Engineer: The target is the metalloendoribonuclease YbeY from jawed vertebrates: MGIVLQNLQKIVPVKRSRLRRDVETLTHIMGIQKFDLGIICVDNRKMQQINSRYRNKRSPTDVLSFPLYQDLRPGKLPCPLHKDELNLGDVFLGVEFVMSRCEEESSDLYPALTVTAAHGICHLLGFRHETEEEWNDMLQKETYILNEYNRLTGSHLVPLTKKSSQKN

The starting design is a 79-residue minibinder: ETYLQLYDRIRKLARRYKDPKLFKILEKEKNKILAFMPYDDSLPASQKVQKKLGKEVKALEKAAAKSAKAYAKKMAAAQ

The two are predicted to dock like this:
Amino acid sequence: MGIVLQNLQKIVPVKRSRLRRDVETLTHIMGIQKFDLGIICVDNRKMQQINSRYRNKRSPTDVLSFPLYQDLRPGKLPCPLHKDELNLGDVFLGVEFVMSRCEEESSDLYPALTVTAAHGICHLLGFRHETEEEWNDMLQKETYILNEYNRLTGSHLVPLTKKSSQKN
Amino acid sequence: ETYLQLYDRIRKLARRYKDPKLFKILEKEKNKILAFMPYDDSLPASQKVQKKLGKEVKALEKAAAKSAKAYAKKMAAAQ
């Protein structure tokens, strides 16, 4: 179980143990607990820098994913020749961005971070939302993951993709 | 060279070379670089660290290329 969680910001008081447990629940549901992945919490300034470098956008955003496997078919896990230590990539979580949105919507931070992380991890697994078919596939996957999460935890999370076919 | 640029070089190397031992080494270096990302890239102390990390990344790039060359030579000799 190789979630590498790094909190690289001080604006949002993120409880590492809570976030790790929430993400570990997601990876268990997704059947990827044998893989390593990075969860990297950043503020708006750093997210803006990353978004500018890789997407040519001046704004921060809620999540950016950097997959190690670029050619995965959605829903097909890589088949490593060695069972150990393969990395799916990194998910940068814009925790300040998400917290600001939670404050505007009067919603809870950790549920929002969980939904956002699920979206980001789906991108590591090859899911996209550039075409209608891709959007539907990703929505179905996120819905499955979050329905299972809700069943296990008593939560009421909904997919990030459900709100729009917009870029995330 | 900024910390984000060094991070990018490590990620590109990990994609190119998929040896499990190398992945461990690259992951360790990646996390070391990420730990410095909160710091201002322009400060003199940060620039000294960036230079040291740049040498480490360059050494990893050379090691990965050497390993790939050795593998190609082994495959050619087996024919």
């Amino acid at each position: 179980m190789g979630i590498v969680l790094q909190n690289l910001q001080k604006i949002v008081p993120v409880k590492r143990s809570r976030l790790r447990r929430d993400v570990e629940t997601l990876t268990h549901i997704m059947g990827i607990q044998k893989f390593d992945l990075g969860i990297i919490c950043v503020d708006n300034r750093k997210m803006q820098q990353i978004n500018s470098r890789y997407r040519n956008k001046r704004s921060p955003t809620d999540v950016l994913s950097f997959p190690l496997y670029q050619d995965l078919r959605p829903g097909k896990l890589p088949c490593p020749l060695h069972k150990d230590e393969l990395n799916l990539g990194d998910v940068f979580l814009g925790v300040e961005f998400v917290m600001s949105r939670c404050e505007e919507e009067s919603s809870d931070l950790y549920p929002a971070l969980t939904v956002t992380a699920a979206h980001g991890i789906c991108h590591l697994l090859g899911f996209r939302h550039e075409t209608e078919e891709e959007w539907n596939d990703m929505l179905q996957k996120e819905t499955y993951i979050l329905n299972e999460y809700n069943r296990l935890t008593g939560s009421h999370l909904v997919p990030l993709t459900k709100k729009s076919s917009q870029k995330n | 060279e900024t910390y984000l640029q060094l991070y990018d070089r490590i990620r590109k190397l990990a994609r190119r070379y998929k040896d499990p031992k190398l992945f461990k080494i690259l992951e360790k270096e990646k996390n070391k670089i990420l730990a410095f990302m909160p710091y201002d890239d322009s400060l003199p102390a940060s620039q000294k660290v960036q230079k040291k990390l740049g040498k480490e990344v360059k050494a990893l790039e050379k090691a990965a290329a050497k390993s790939a060359k050795a593998y190609a030579k082994k495959m050619a000799a087996a024919q």

How does it sit?

Analyst: Every structure and outcome here is a computed prediction, not an experimental measurement. Two binder helices face the target. On helix 1, L4 rests against target I50, R53 and Y54. Binder Y7 hydrogen-bonds to target D90 and leans on F92, while binder D8 pairs with target R53 and Y54. On helix 2, F23 meets target L68, binder K30 forms a salt bridge with target D90, and binder L34 covers the target's strand residues Q6, I40 and F92. This is our first baseline.

Engineer: What happens with Y7L and A14N?

Analyst: Predicted affinity is far lower, with no reliable pose. Leucine cannot replace tyrosine's hydrogen bond to target D90 or offer F92 an aromatic partner. Binder A14 only grazes target L68, so Y7L is the likelier cause, though it isn't isolated.

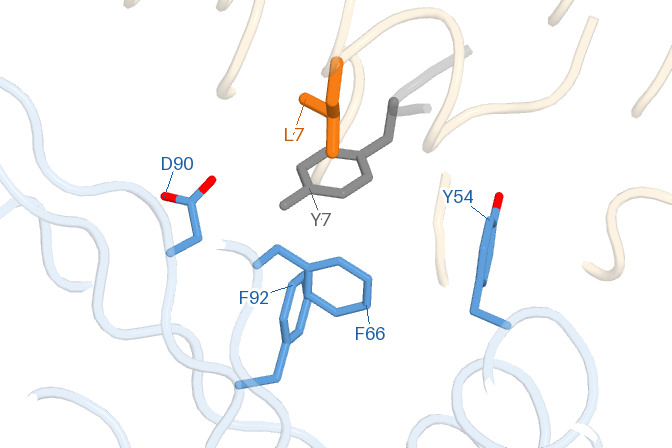
Binder edit Y7L, with the old side chain gray, the new one orange, and target Y54, F66, D90 and F92 blue. In every panel, a dashed line is a polar contact in that particular model; a bond that most other predictions lack is treated as absent in the text.

Engineer: And Y7N, R15K, N31D and M37L?

Analyst: This mutant comes out far behind in the prediction and cannot be placed with confidence. Besides Y7, it alters the binder residues touching target L68 and Q70 (R15), Q6 (N31) and K46 (M37), so the loss could have several sources.

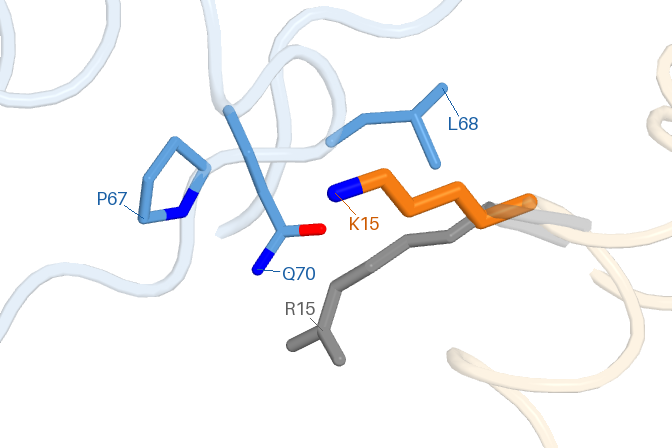
Binder edit R15K beside target P67, L68 and Q70.

Engineer: What about Q5S with D8S?

Analyst: Predicted binding is about the same, so the baseline stays. Binder position 5 just brushes target R53 either way. Serine at 8 gives up the salt bridge to R53 but still hydrogen-bonds to target Y54, suggesting that the charge pair is dispensable.

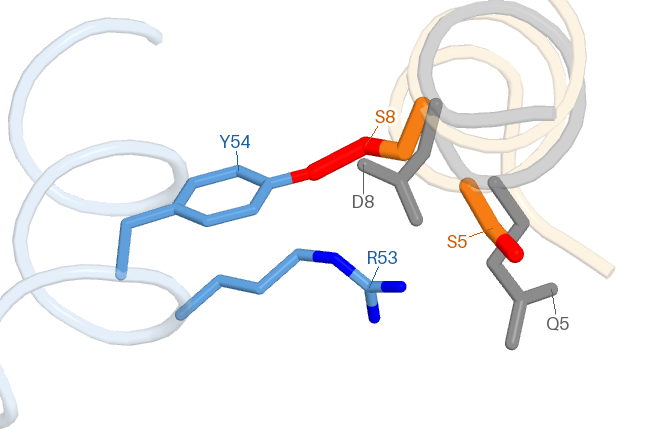
Binder edits D8S and Q5S near target R53 and Y54.

Engineer: How do L4R, A14L, F23L and L34Y fare?

Analyst: They are predicted to impair binding severely, leaving no dependable pose. Arginine brings a positive charge to a site beside target R53, and tyrosine may crowd the spot over target Q6, I40 and F92. Neither effect can be separated from the other edits.

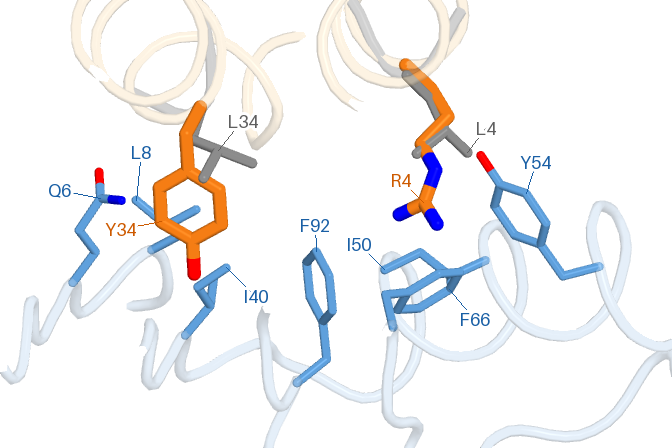
Binder edits L34Y and L4R with target Q6, I40, I50, Y54 and F92.

Engineer: What do Q5D and Y7M do?

Analyst: Predicted affinity is much lower, and the placement is uncertain. Methionine is hydrophobic but lacks the hydroxyl that reaches target D90. Since binder Q5 hardly touches the target, suspicion again falls on losing the tyrosine.

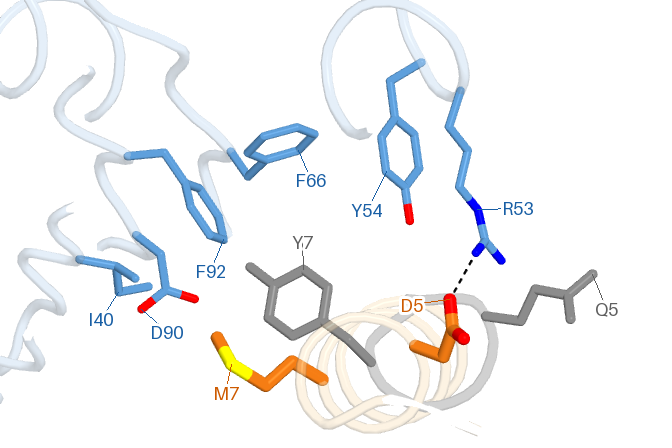
Binder edits Y7M and Q5D with target R53, Y54, D90 and F92.

Engineer: And L4A with F23V?

Analyst: The pair is predicted to diminish binding sharply, with no trustworthy pose. Both side chains shrink, which plausibly weakens helix 1 against target I50, R53 and Y54, and helix 2 against target L68.

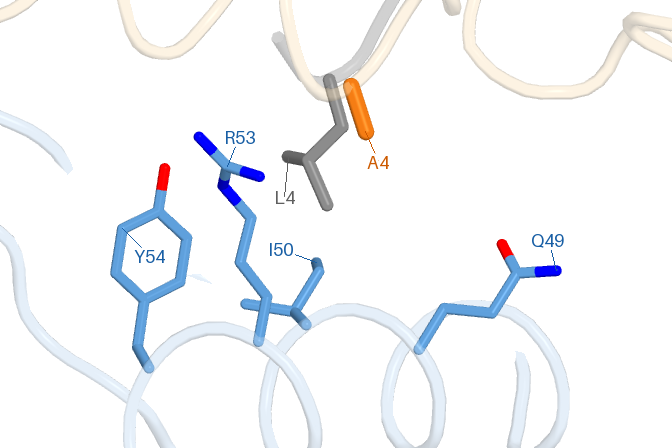
Binder edit L4A beside target Q49, I50, R53 and Y54.

Engineer: How about D8F and R15H?

Analyst: That mutant falls far behind in the prediction. Phenylalanine trades the polar bonds to target R53 and Y54 for packing against I50, Y54 and F66, and histidine keeps target Q70 but loses L68. The pose shifts, taking binder L4 off target R53 and Y54. The new ring may gain its contacts at its neighbour's expense.

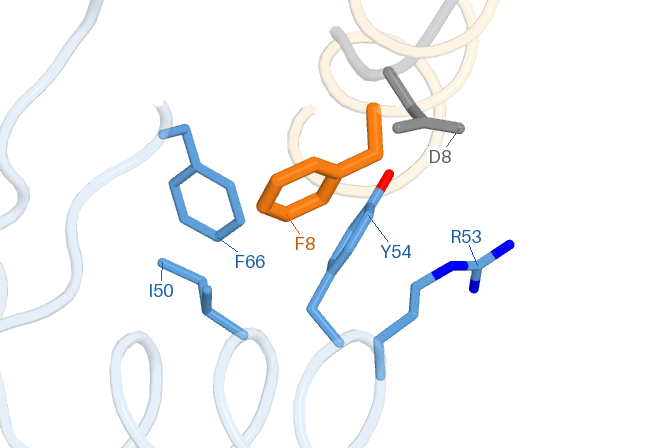
Binder edit D8F among target I50, R53, Y54 and F66.

Engineer: What does L34I do alone?

Analyst: It is predicted to improve binding, and this mutant becomes the baseline. Isoleucine keeps target Q6 and I40 and exchanges F92 for L8, although binder N31 loses its hydrogen bond to target Q6. The two side chains are the same size, so branching nearer the backbone probably fits this surface better.

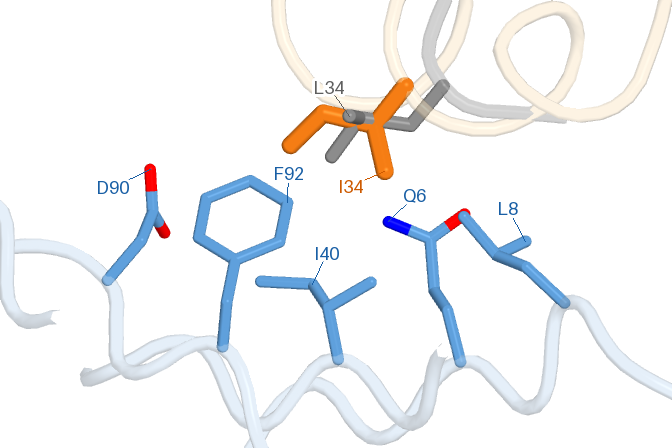
Binder edit L34I with target Q6, L8, I40 and F92.

Engineer: From there, D8L and F23M?

Analyst: Predicted affinity is lower. Leucine touches target F66 but forfeits the bonds to R53 and Y54. Binder F23 lies against target L68 and N87 in this baseline, whereas methionine only skims L68 and D84. Either loss could be responsible.

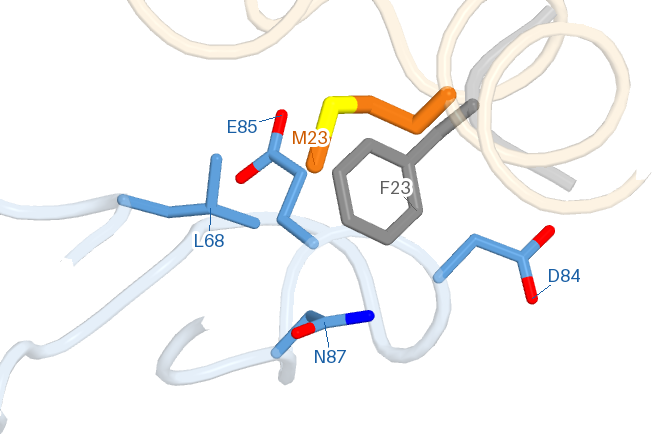
Binder edit F23M near target L68, D84, E85 and N87.

Engineer: And L4S with D8Q?

Analyst: These are predicted to impair binding greatly, and no pose is convincing. Small, polar serine is a poor substitute for leucine against target Q49, I50 and R53. Glutamine could in principle still hydrogen-bond to target Y54, which makes L4S the stronger suspect.

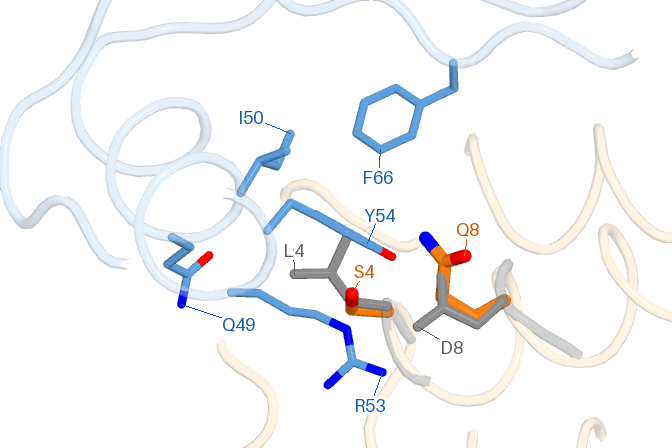
Binder edits L4S and D8Q beside target Q49, I50, R53 and Y54.

Engineer: What about Q5M, R11L, R15S and D40L?

Analyst: The mutant comes out far behind in the prediction, without a settled pose. Of these binder residues only R15 has substantial contacts, with target L68 and Q70, and serine is probably too short to keep them. The three new hydrophobic side chains may also contribute.

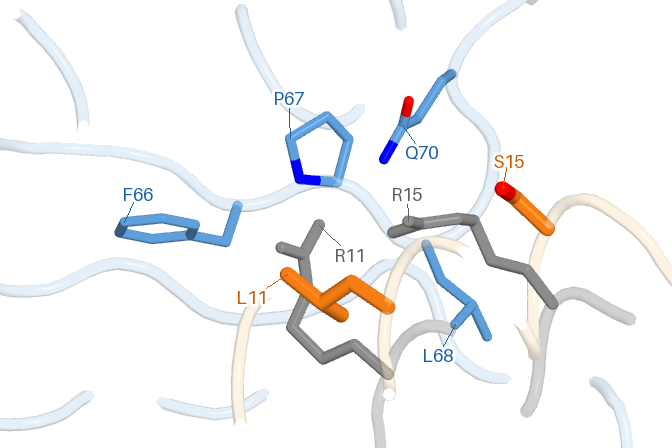
Binder edits R11L and R15S with target F66, P67, L68 and Q70.

Engineer: How do P20H and I34V compare?

Analyst: Predicted affinity is higher, and both edits join the baseline. Valine, also branched near the backbone, retains target Q6, L8 and I40. Histidine lightly touches target E85, where proline has no consistent partner. Elsewhere, binder R15 gains a hydrogen bond to target Q70, and binder K18 reaches target L68. Neither edit can take sole credit.

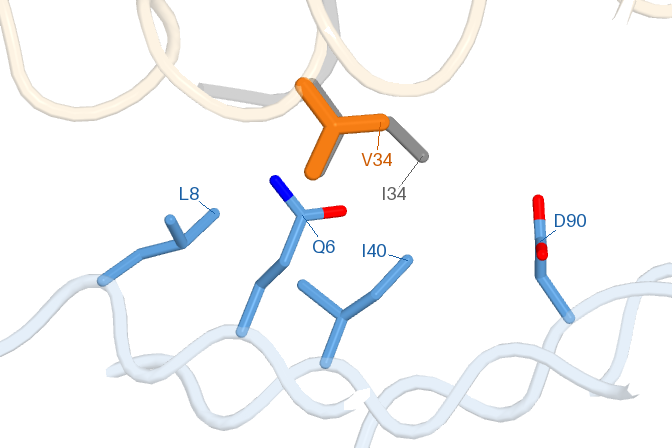
Binder edit I34V with target Q6, L8, I40 and D90.

Engineer: What happens with K18F and P38G?

Analyst: They are predicted to diminish binding steeply, leaving the pose unresolved. Binder K18, in the loop between the helices, lies along target L68 and Y69, where a rigid ring may not fit. Glycine removes proline's contact with target L8 and may loosen the backbone.

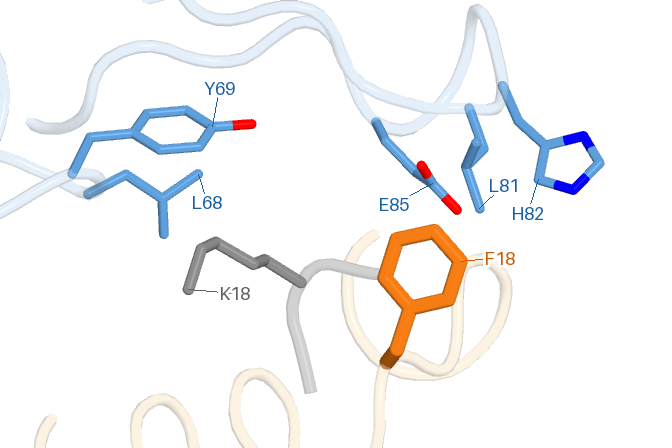
Binder edit K18F near target L68, Y69, L81 and H82.

Engineer: And A14L, Y17E, V34I and P38A?

Analyst: Together they are predicted to boost binding, and all four carry forward. Their own contacts explain little: binder L14 grazes target L68 as alanine does, and position 17 stays free. Isoleucine keeps target Q6 and I40 but drops L8, which alanine at 38 still touches. The benefit may lie elsewhere, as binder Y7 gains target F66, binder R15 hydrogen-bonds to the backbone of target P67, and binder K24 forms a salt bridge with target D36.

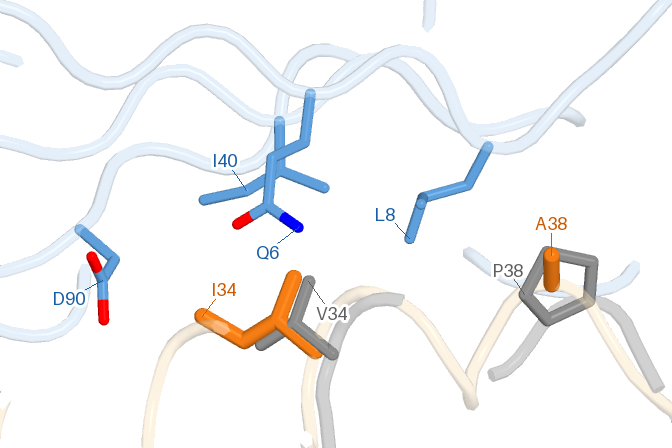
Binder edits V34I and P38A with target Q6, L8 and I40.

Engineer: What do D8E and E17V do?

Analyst: Predicted affinity is essentially unchanged, and the baseline stands. Glutamate preserves aspartate's contacts with target R53 and Y54, and binder position 17 still has no steady partner. Binder R15 loses its bond to target P67 without evident cost.

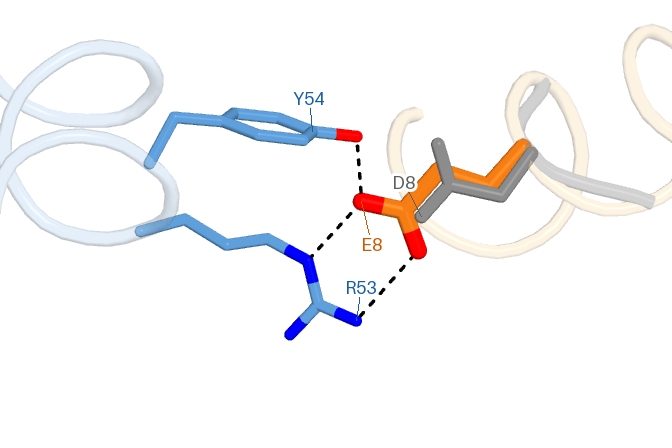
Binder edit D8E beside target R53 and Y54.

Engineer: Which design is best overall?

Analyst: The one carrying A14L, Y17E, P20H, L34I and P38A, which comes out far ahead of the start in the prediction, with a confidently modelled interface: ETYLQLYDRIRKLLRREKDHKLFKILEKEKNKIIAFMAYDDSLPASQKVQKKLGKEVKALEKAAAKSAKAYAKKMAAAQ

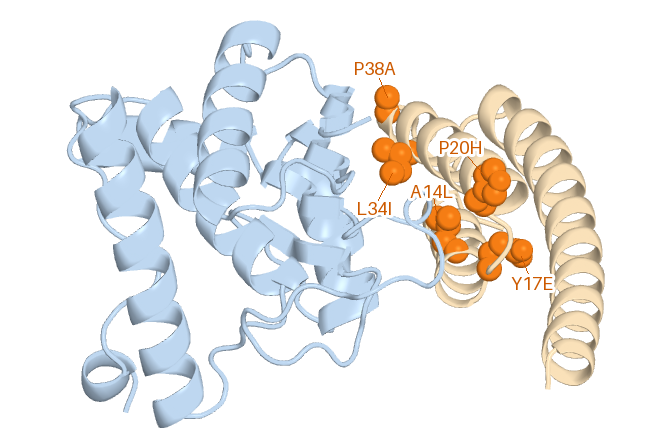
The final complex, with the target pale blue, the binder pale orange and side chains differing from the start as orange spheres.

Engineer: So what does this target want from a binder?

Analyst: On helix 1, the predictions favor leucine at 4 against target I50 and R53, and tyrosine at 7 to bond with target D90 while packing against F66 and F92. Position 8 suits a hydrogen-bond partner for target Y54, whether aspartate, glutamate or serine. Arginine at 15 has the reach for target P67, L68 and Q70.

On helix 2, they favor phenylalanine at 23 against the target's loops, and isoleucine, or perhaps valine, at 34 over target Q6 and I40. Lysines at 24 and 30 meet target D36 and D90, though neither lysine is varied.

The predictions argue against shrinking or charging binder L4, replacing Y7, trimming F23 or R15, putting a bulky hydrophobic residue at 8, or combining K18F with P38G. Only L34I is assessed alone, so the other preferences are inferences from combined edits.